# Minibinder design against a Sphingomonas STAS/SEC14 domain-containing protein

Target sequence: MIAPTYFIEPDAANEFLRLTLTGDWDVAISQRFAADVARTLREMIGQGARPGHLRTLIDMRRKSLLPQNAAAEFAKMVRPDSPSKRIAMLVSGAIHRLQARRMSGERHQVFGSEEAAMAWLMDPSAPPRVFDMAAASAG

Starting binder: MREKFEKLFEEWMNLEISGASPEETFSVFLKAMKALKEYVKEMGGAEKTYRTLLKEMNKKGKIYLYIFAVLYDIFSLIRLLQNN

Structure prediction before any mutation:
Amino acid sequence: MIAPTYFIEPDAANEFLRLTLTGDWDVAISQRFAADVARTLREMIGQGARPGHLRTLIDMRRKSLLPQNAAAEFAKMVRPDSPSKRIAMLVSGAIHRLQARRMSGERHQVFGSEEAAMAWLMDPSAPPRVFDMAAASAG
Amino acid sequence: MREKFEKLFEEWMNLEISGASPEETFSVFLKAMKALKEYVKEMGGAEKTYRTLLKEMNKKGKIYLYIFAVLYDIFSLIRLLQNN
């Protein structure tokens, strides 16, 4: 039985954010997570991380459910481009990897191993367009 | 339309700061996310929307627009993986 929790590990100098999500979340932990991520992002930008350049690892290997009302509000996200440079989602099990093929894109990918996820996140040859108007404004 | 999204996000932040209940605060968060989704549709897509939001971040007090877009992206990805 996995206790619901999360762990947020920012690395502003390398413009990298690690999110580890565990368990079956209720409204309270979901709200705390949203608020804590918002605060963390603000701090990272204040430390020099450039909006649009963020690489994020979302480790969901031990995550189960969001509250049902949260799921409904996100259910029809049009495959939008991401405000982040790259997001790797780390999942367990063959079912999750099947869904990975349906979600793969220039800025979002799903992985079964942390090594593969990190290699993709940090690959300097991948050409995602950076939404760098914020970087221009920071100059 | 963007005004609706911005007002809801500001309300969410104020409720969080004031220590309102998680149920009330998260309810406003979800309304704000729905408003952002509608704004993305109105703008004709995510790239145009995020570019616009990043420009607005240059104005004092607008950094939260980028932050909220990142939150939207993260929650949307979490939800997509759980819908099996």

All structures and binding outcomes here were computed, not measured.

## The binder's third and fourth helices

Round 1 made A46V in the binder's third helix, where Ala46 rested on the target's Pro80 and Asp81. With this mutation, binding would probably be compromised. Valine lost those contacts and only grazed target Met77 and Arg79, suggesting that a branched side chain fitted poorly against this loop.

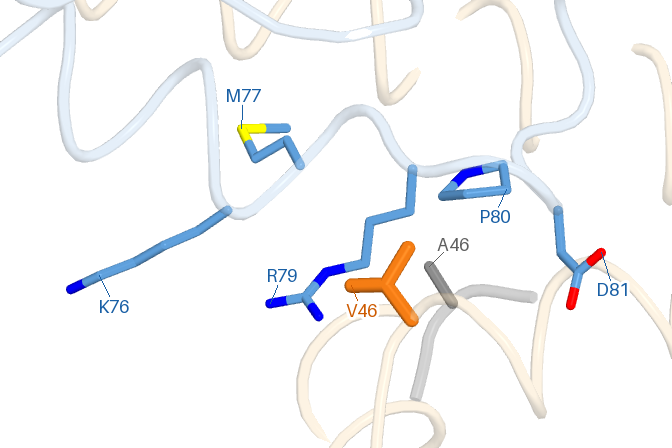
A46V beside target Pro80 and Asp81, with the old side chain gray, the new one orange and target residues blue. In every panel, a dashed line is a polar contact in that particular model; the text counts only contacts that most of the models share.

Round 2 made R79Y in the fourth helix, where the binder's arginine lay against target Phe74. The mutation made predicted binding stronger, and the variant became the parent sequence. Tyrosine kept that contact and added target Leu66 and Ala71, while binder Leu54 and Asn58 also gained contacts. An aromatic ring probably suited this nonpolar patch better than a charged group.

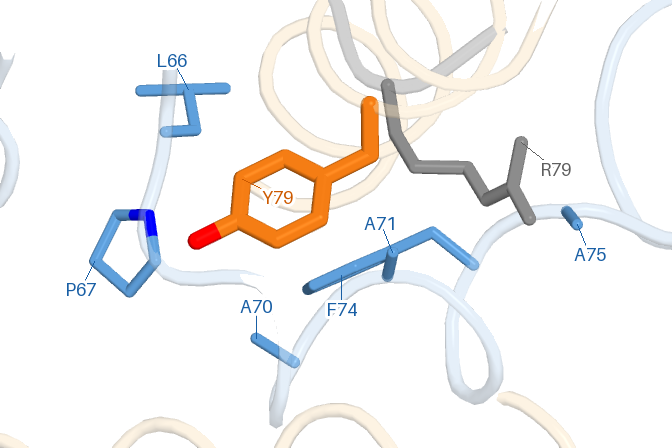
R79Y with target Leu66, Ala71 and Phe74.

Round 3 combined T52S/G61D/Y79F. Binder Thr52 and Gly61 had no lasting contacts, while Tyr79 covered the patch just described. Variant and parent were predicted to bind about equally. Ser52 and Asp61 stayed clear of the target, and phenylalanine kept tyrosine's partners, so the hydroxyl appeared dispensable.

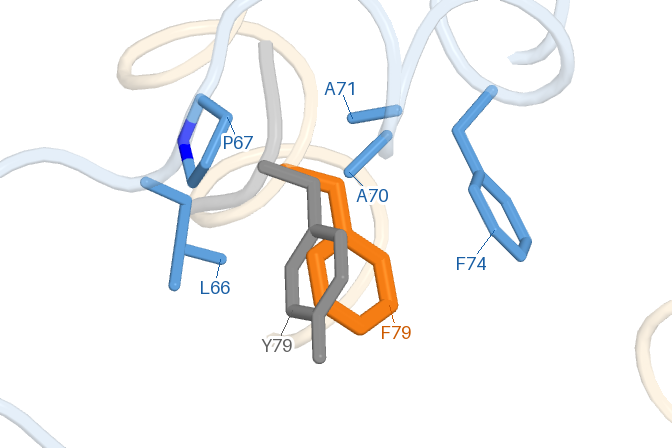
Y79F with target Leu66, Ala71 and Phe74.

Round 4 tried L30V/A69F/Q82M. Binder Leu30 touched target Ala70 and Phe74, Ala69 touched Pro83, and Gln82 touched Leu66. Binding was expected to stay level with the parent sequence. Val30 lost contact, Phe69 stayed on target Pro83, and Met82 moved to target Lys63. New contacts between the binder's second helix and target Gln31 may have offset the losses.

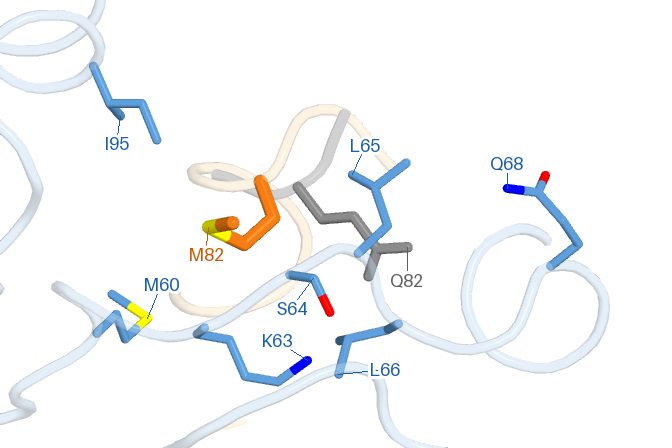
Q82M near target Lys63 and Leu66.

## Helix four and the target's sheet

Round 5 introduced A46Q/M57E/I78R. Binder Ala46 sat on target Pro80, Met57 on Pro51, and Ile78 among Leu21, Met60 and Leu66. The mutations greatly weakened predicted binding, and no reliable bound arrangement emerged. Burying arginine among nonpolar side chains was a plausible cause, though the other mutations could have contributed.

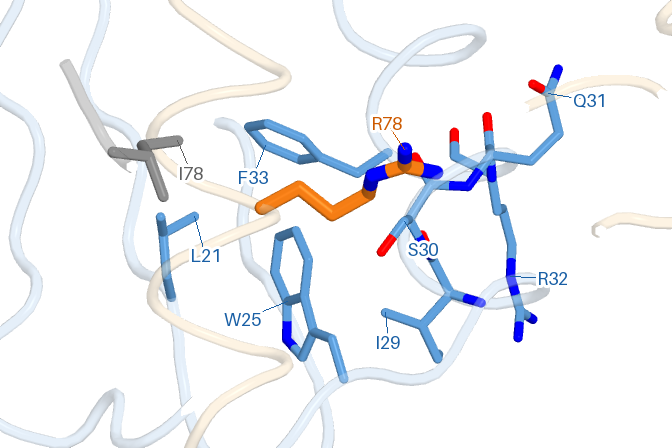
I78R laid onto the parent's pose, near target Leu21, Trp25 and Phe33.

Round 6 made Y50F/L77I/Y79F. Binder Tyr50 lay along target Asp81, Ser82 and Pro83; Leu77 met Val78, Ile87, Met89 and His108; and Tyr79 occupied its patch. These changes would probably leave binding much as it was. The binder shifted, putting Phe50 on target Pro80 and Phe131, and Ile77 on Met60, Phe74 and Met89. Phe79 lost steady contact, so repacking apparently compensated.

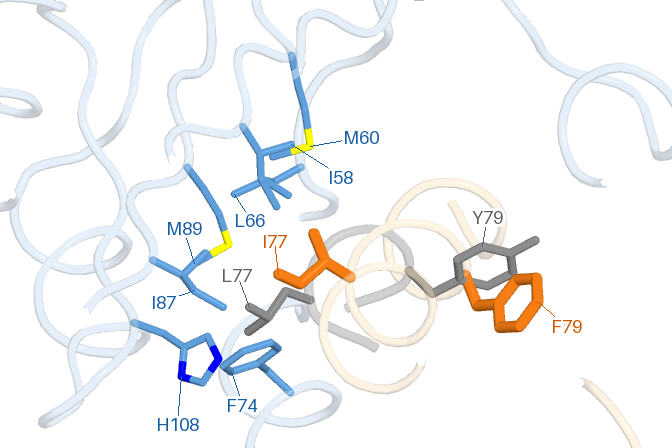
L77I/Y79F with target Met60, Phe74 and Met89.

Round 7 tested A69F alone, at the binder alanine facing target Pro83. It made predicted binding weaker. The ring found no additional partner, and binder Glu47 lost its salt bridge to target Arg129. Extra bulk may have disturbed neighboring contacts, a cost that the accompanying mutations in round 4 could have masked.

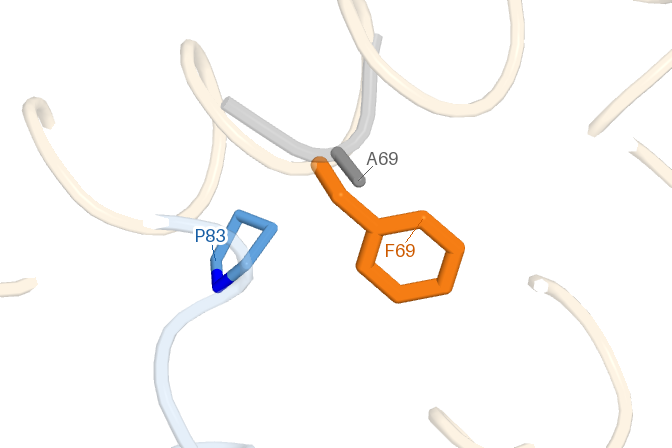
A69F against target Pro83.

Round 8 combined L77A/L81F/Q82H. Binder Leu77 lay on the target's sheet, Leu81 touched Met60, Met89 and Gln99, and Gln82 touched Leu66. Compared with the parent sequence, the variant was predicted to bind similarly. Ala77 retained only target Met89, while Phe81 met Met60, Met103 and Val110, and His82 met Leu65. The larger residue at 81 may have compensated for the smaller one at 77.

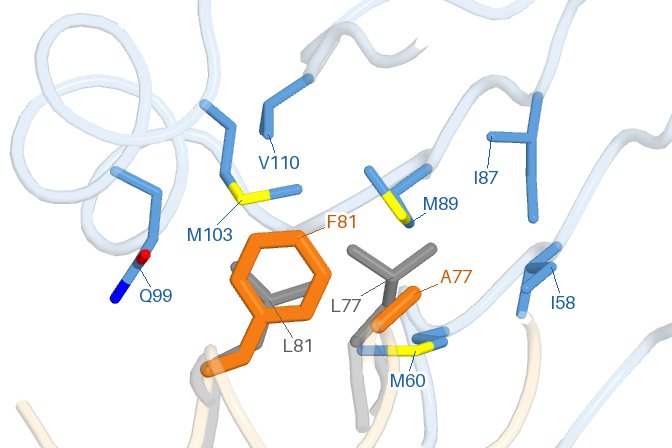
L77A/L81F with target Met60, Met89, Met103 and Val110.

## The binder's first two helices

Round 9 tried W12H/E16L/Y79M. Binder Trp12 and Glu16 both hydrogen-bonded to target Gln31 and packed along its helix, while Tyr79 covered target Leu66, Ala71 and Phe74. Binding was expected to fall far below that of the parent sequence. The binder shifted, His12 lost contact, Leu16 moved to target Ala38 and Arg42, and Met79 kept only Phe74. Trp12 had also lost contacts in rounds that came out level, so its replacement was not an obvious sole cause.

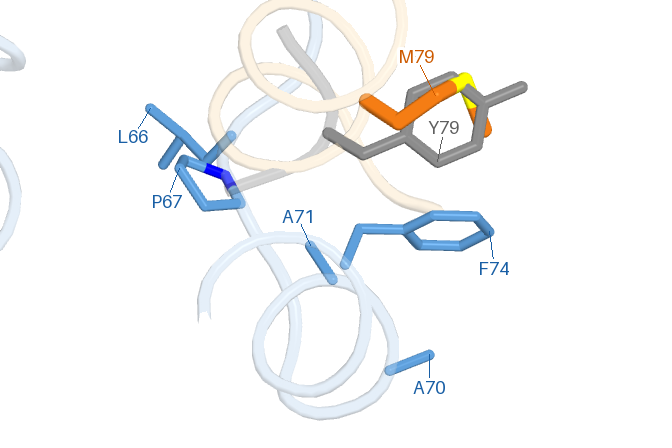
Y79M near target Leu66, Ala71 and Phe74.

Round 10 made K34T/I67L/L77M. Binder Lys34 touched target Glu73, Ile67 touched Ala38, Leu41 and Arg42, and Leu77 lay on the sheet. The combination weakened predicted binding. Thr34 hydrogen-bonded to target Glu73, Leu67 lost Ala38, and Met77 met Met89, Met103 and His108. Poorer packing at 67 or the loss of a positive charge near target Glu73 might explain it, but neither was isolated.

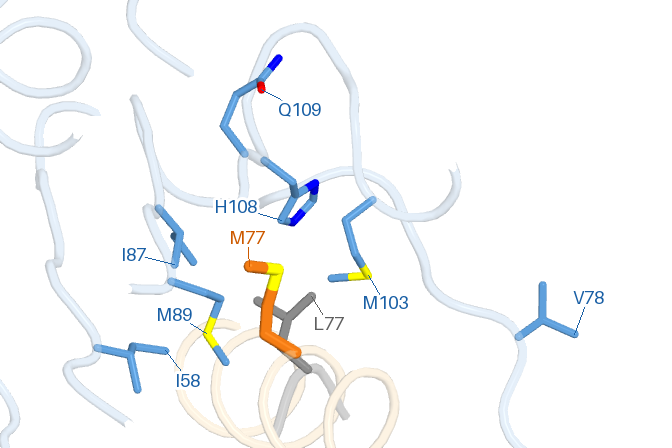
L77M with target Met89, Met103 and His108.

Round 11 placed L36E in the second helix, where the binder's leucine had no lasting target contact. Binding would probably be unaffected. Glutamate formed a salt bridge with target Arg79, but binder Trp12 lost contacts with target Gln31 and Ala34. The new ion pair may only have repaid those losses and the cost of shedding water.

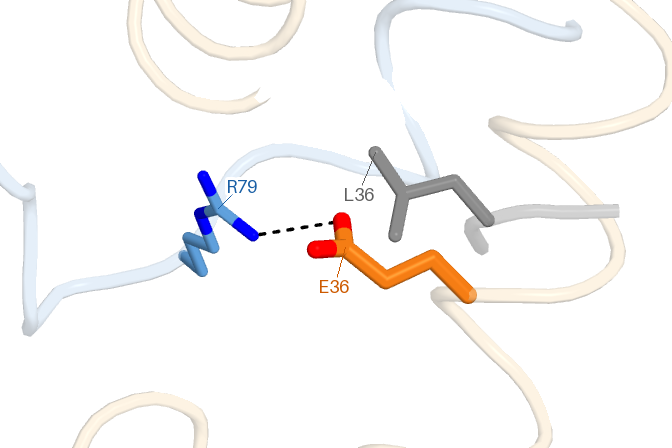
L36E with target Arg79.

## Around the target's Met77, Met89 and Met103

Round 12 combined K37R/L77I/Y79F. Binder Lys37 touched target Met77, while binder Leu77 and Tyr79 held the sheet and the Phe74 patch. The mutations made predicted binding no different. Arg37 hydrogen-bonded to the backbone of target Glu73, Ile77 remained on the sheet, and Phe79 met Ala71, Phe74 and Ala75. These conservative swaps apparently preserved the chemistry each site needed.

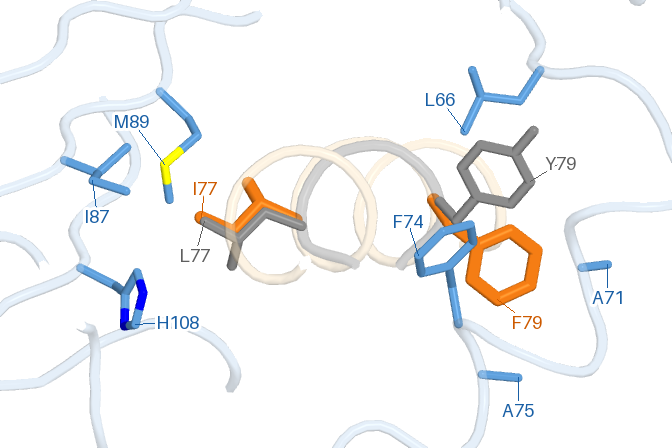
L77I/Y79F with target Phe74, Ile87 and Met89.

Round 13 tried Y72F/L77F/N84S. Binder Tyr72 touched target Met77, Leu77 lay on the sheet, and Asn84 grazed Leu98, Gln99 and Arg102. Variant and parent were again predicted to bind alike. Phe72 added target Phe74, Phe77 reached Met103 and Val110, and Ser84 hydrogen-bonded to Gln99. Binder Ile78 lost target Leu21, perhaps offsetting those gains.

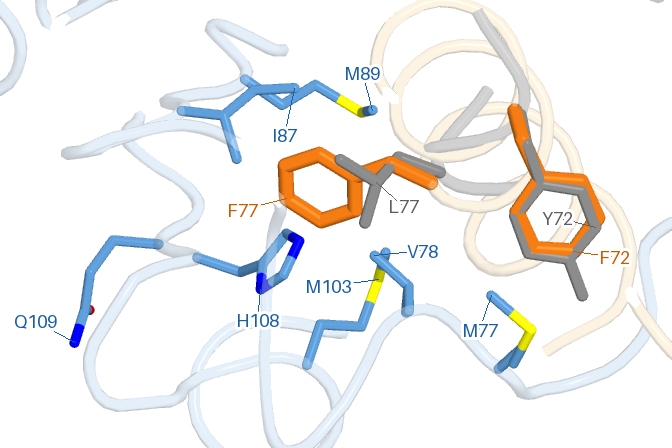
Y72F/L77F with target Met77, Met89 and Met103.

Round 14 made L77W alone, replacing the binder leucine on target Val78, Ile87, Met89 and His108. Binding was expected to remain level. The binder shifted, and tryptophan settled against target Arg79, Met89, Met103 and His108. The site seemed to accommodate bulk without rewarding it.

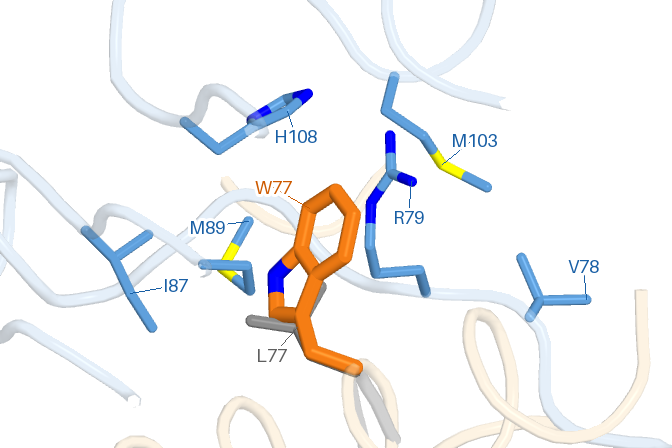
L77W with target Arg79, Met89, Met103 and His108.

Round 15 made L80I, where the binder's leucine rested on target Met103. It had no appreciable effect on predicted binding. Isoleucine only brushed that residue and others nearby, while binder Gln82 and Asn84 gained contacts. Close packing at position 80 therefore seemed unimportant.

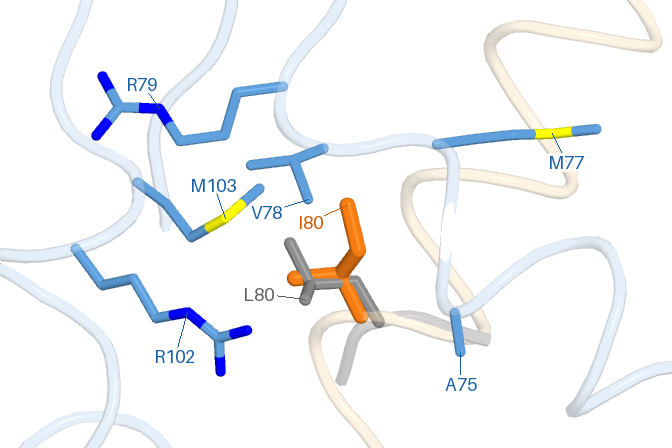
L80I near target Arg102 and Met103.

## The target's loops and the binder's C-terminal end

Round 16 made D73L in the fourth helix. Binder Asp73 hydrogen-bonded to target Ser82 and His108 and packed against Pro83. With leucine there, binding would probably be severely compromised. The variant had no dependable pose. Leucine's side chain cannot hydrogen-bond, so this lone mutation suggested that Asp73 was a polar anchor amid the hydrophobic packing.

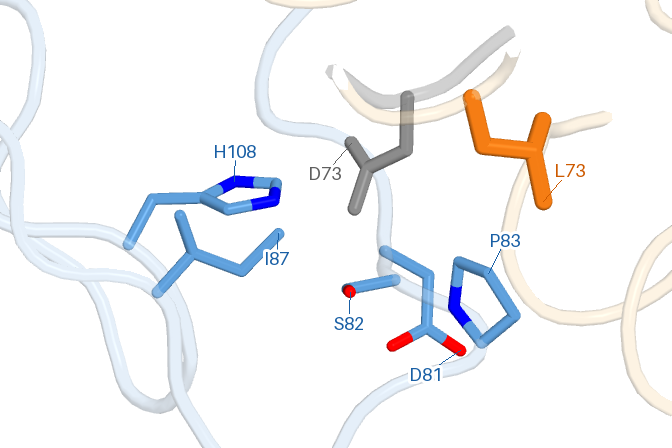
D73L laid onto the parent's pose, near target Ser82, Pro83 and His108.

Round 17 combined E47H/L54W/Q82Y. Binder Glu47 paired with target Arg129 but lay near the like-charged Asp81; Leu54 touched Pro51, Arg129 and Phe131; and Gln82 touched Leu66. The changes made predicted binding about the same. In a shifted pose, His47 made only glancing contacts, Trp54 met target Phe131, Asp132 and Met133, and Tyr82 had no steady partner. Losing both an attraction and a repulsion at 47 may have evened out.

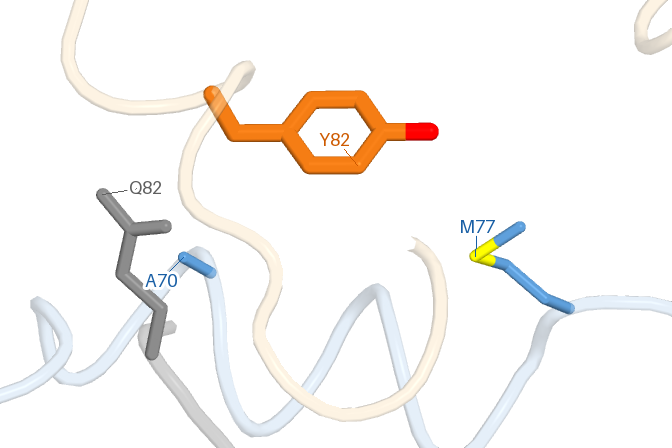
Q82Y with the old binder laid onto the new pose, near target Ala70 and Met77.

Round 18 tried K60E/S76T/Y79F. Binder Lys60 had no lasting contact, Ser76 grazed target Phe74 and Val78, and Tyr79 occupied its patch. Against the parent sequence, the variant was predicted to bind comparably. Glu60 stayed clear, Thr76 met target Met77, and Phe79 added Ala70. The charge reversal was probably tolerated because it lay outside the interface.

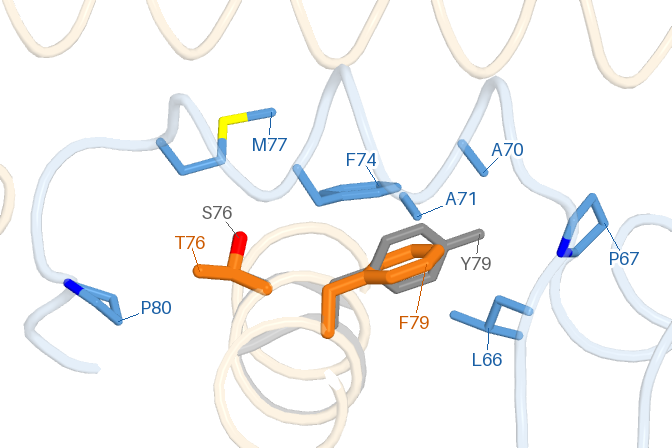
S76T/Y79F with target Ala70, Phe74 and Met77.

Round 19 made M13V/L36E/L80G. Binder Met13 and Leu36 had no steady contacts, and Leu80 rested on target Met103. Binding was expected to increase, and this variant became the parent sequence. Val13 stayed clear, Glu36 paired with target Arg79, and Gly80 only skimmed the surface. The binder shifted, its Glu16 gaining a salt bridge to target Arg42 as Trp12 lost contacts. Because L36E alone had been level, the gain apparently needed at least one of the other mutations. Removing the side chain at 80 may have let the helix settle differently, but this was not tested separately.

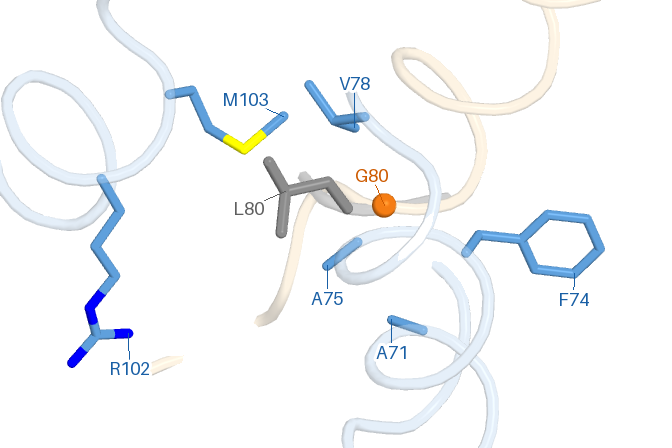
L80G near target Phe74, Ala75 and Met103.

## What the target wants

The best design carried M13V/L36E/R79Y/L80G. It had a confidently modelled interface and was predicted to bind far better than the starting sequence.

Best design: MREKFEKLFEEWVNLEISGASPEETFSVFLKAMKAEKEYVKEMGGAEKTYRTLLKEMNKKGKIYLYIFAVLYDIFSLIYGLQNN

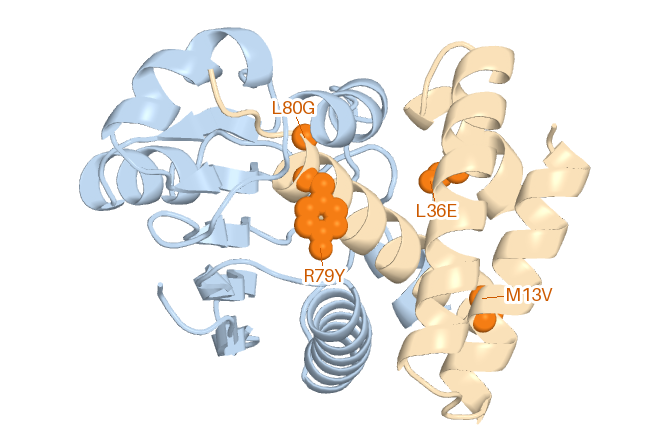
The whole complex, with the target pale blue, the binder pale orange and side chains that differ from the start as orange spheres.

The predictions favored a largely hydrophobic fourth helix. Binder Ile67 packed on target Ala38, Leu41, Arg42 and Ile45, while binder Ile74, Phe75 and Ile78 gathered around target Phe33 and nearby nonpolar residues, though 74 and 75 were never varied. Position 79 favored an aromatic ring beside target Leu66 and Phe74, with phenylalanine tolerated in combinations. Position 77 accepted nonpolar residues of varied size against target Met89, and 80 needed no side chain in the best design.

The predictions also favored keeping binder Asp73, which ended up hydrogen-bonded to target Ser82 and paired with target Arg79. Binder Glu36 shared that arginine, and Glu16 paired with target Arg42, though such peripheral salt bridges also appeared without any predicted gain.

The clearest thing to avoid was a hydrophobic replacement for Asp73, followed by extra bulk at binder Ala46 or Ala69. A charge at 78 and the W12H/E16L/Y79M combination also looked unfavorable, although neither result could be assigned to a single mutation.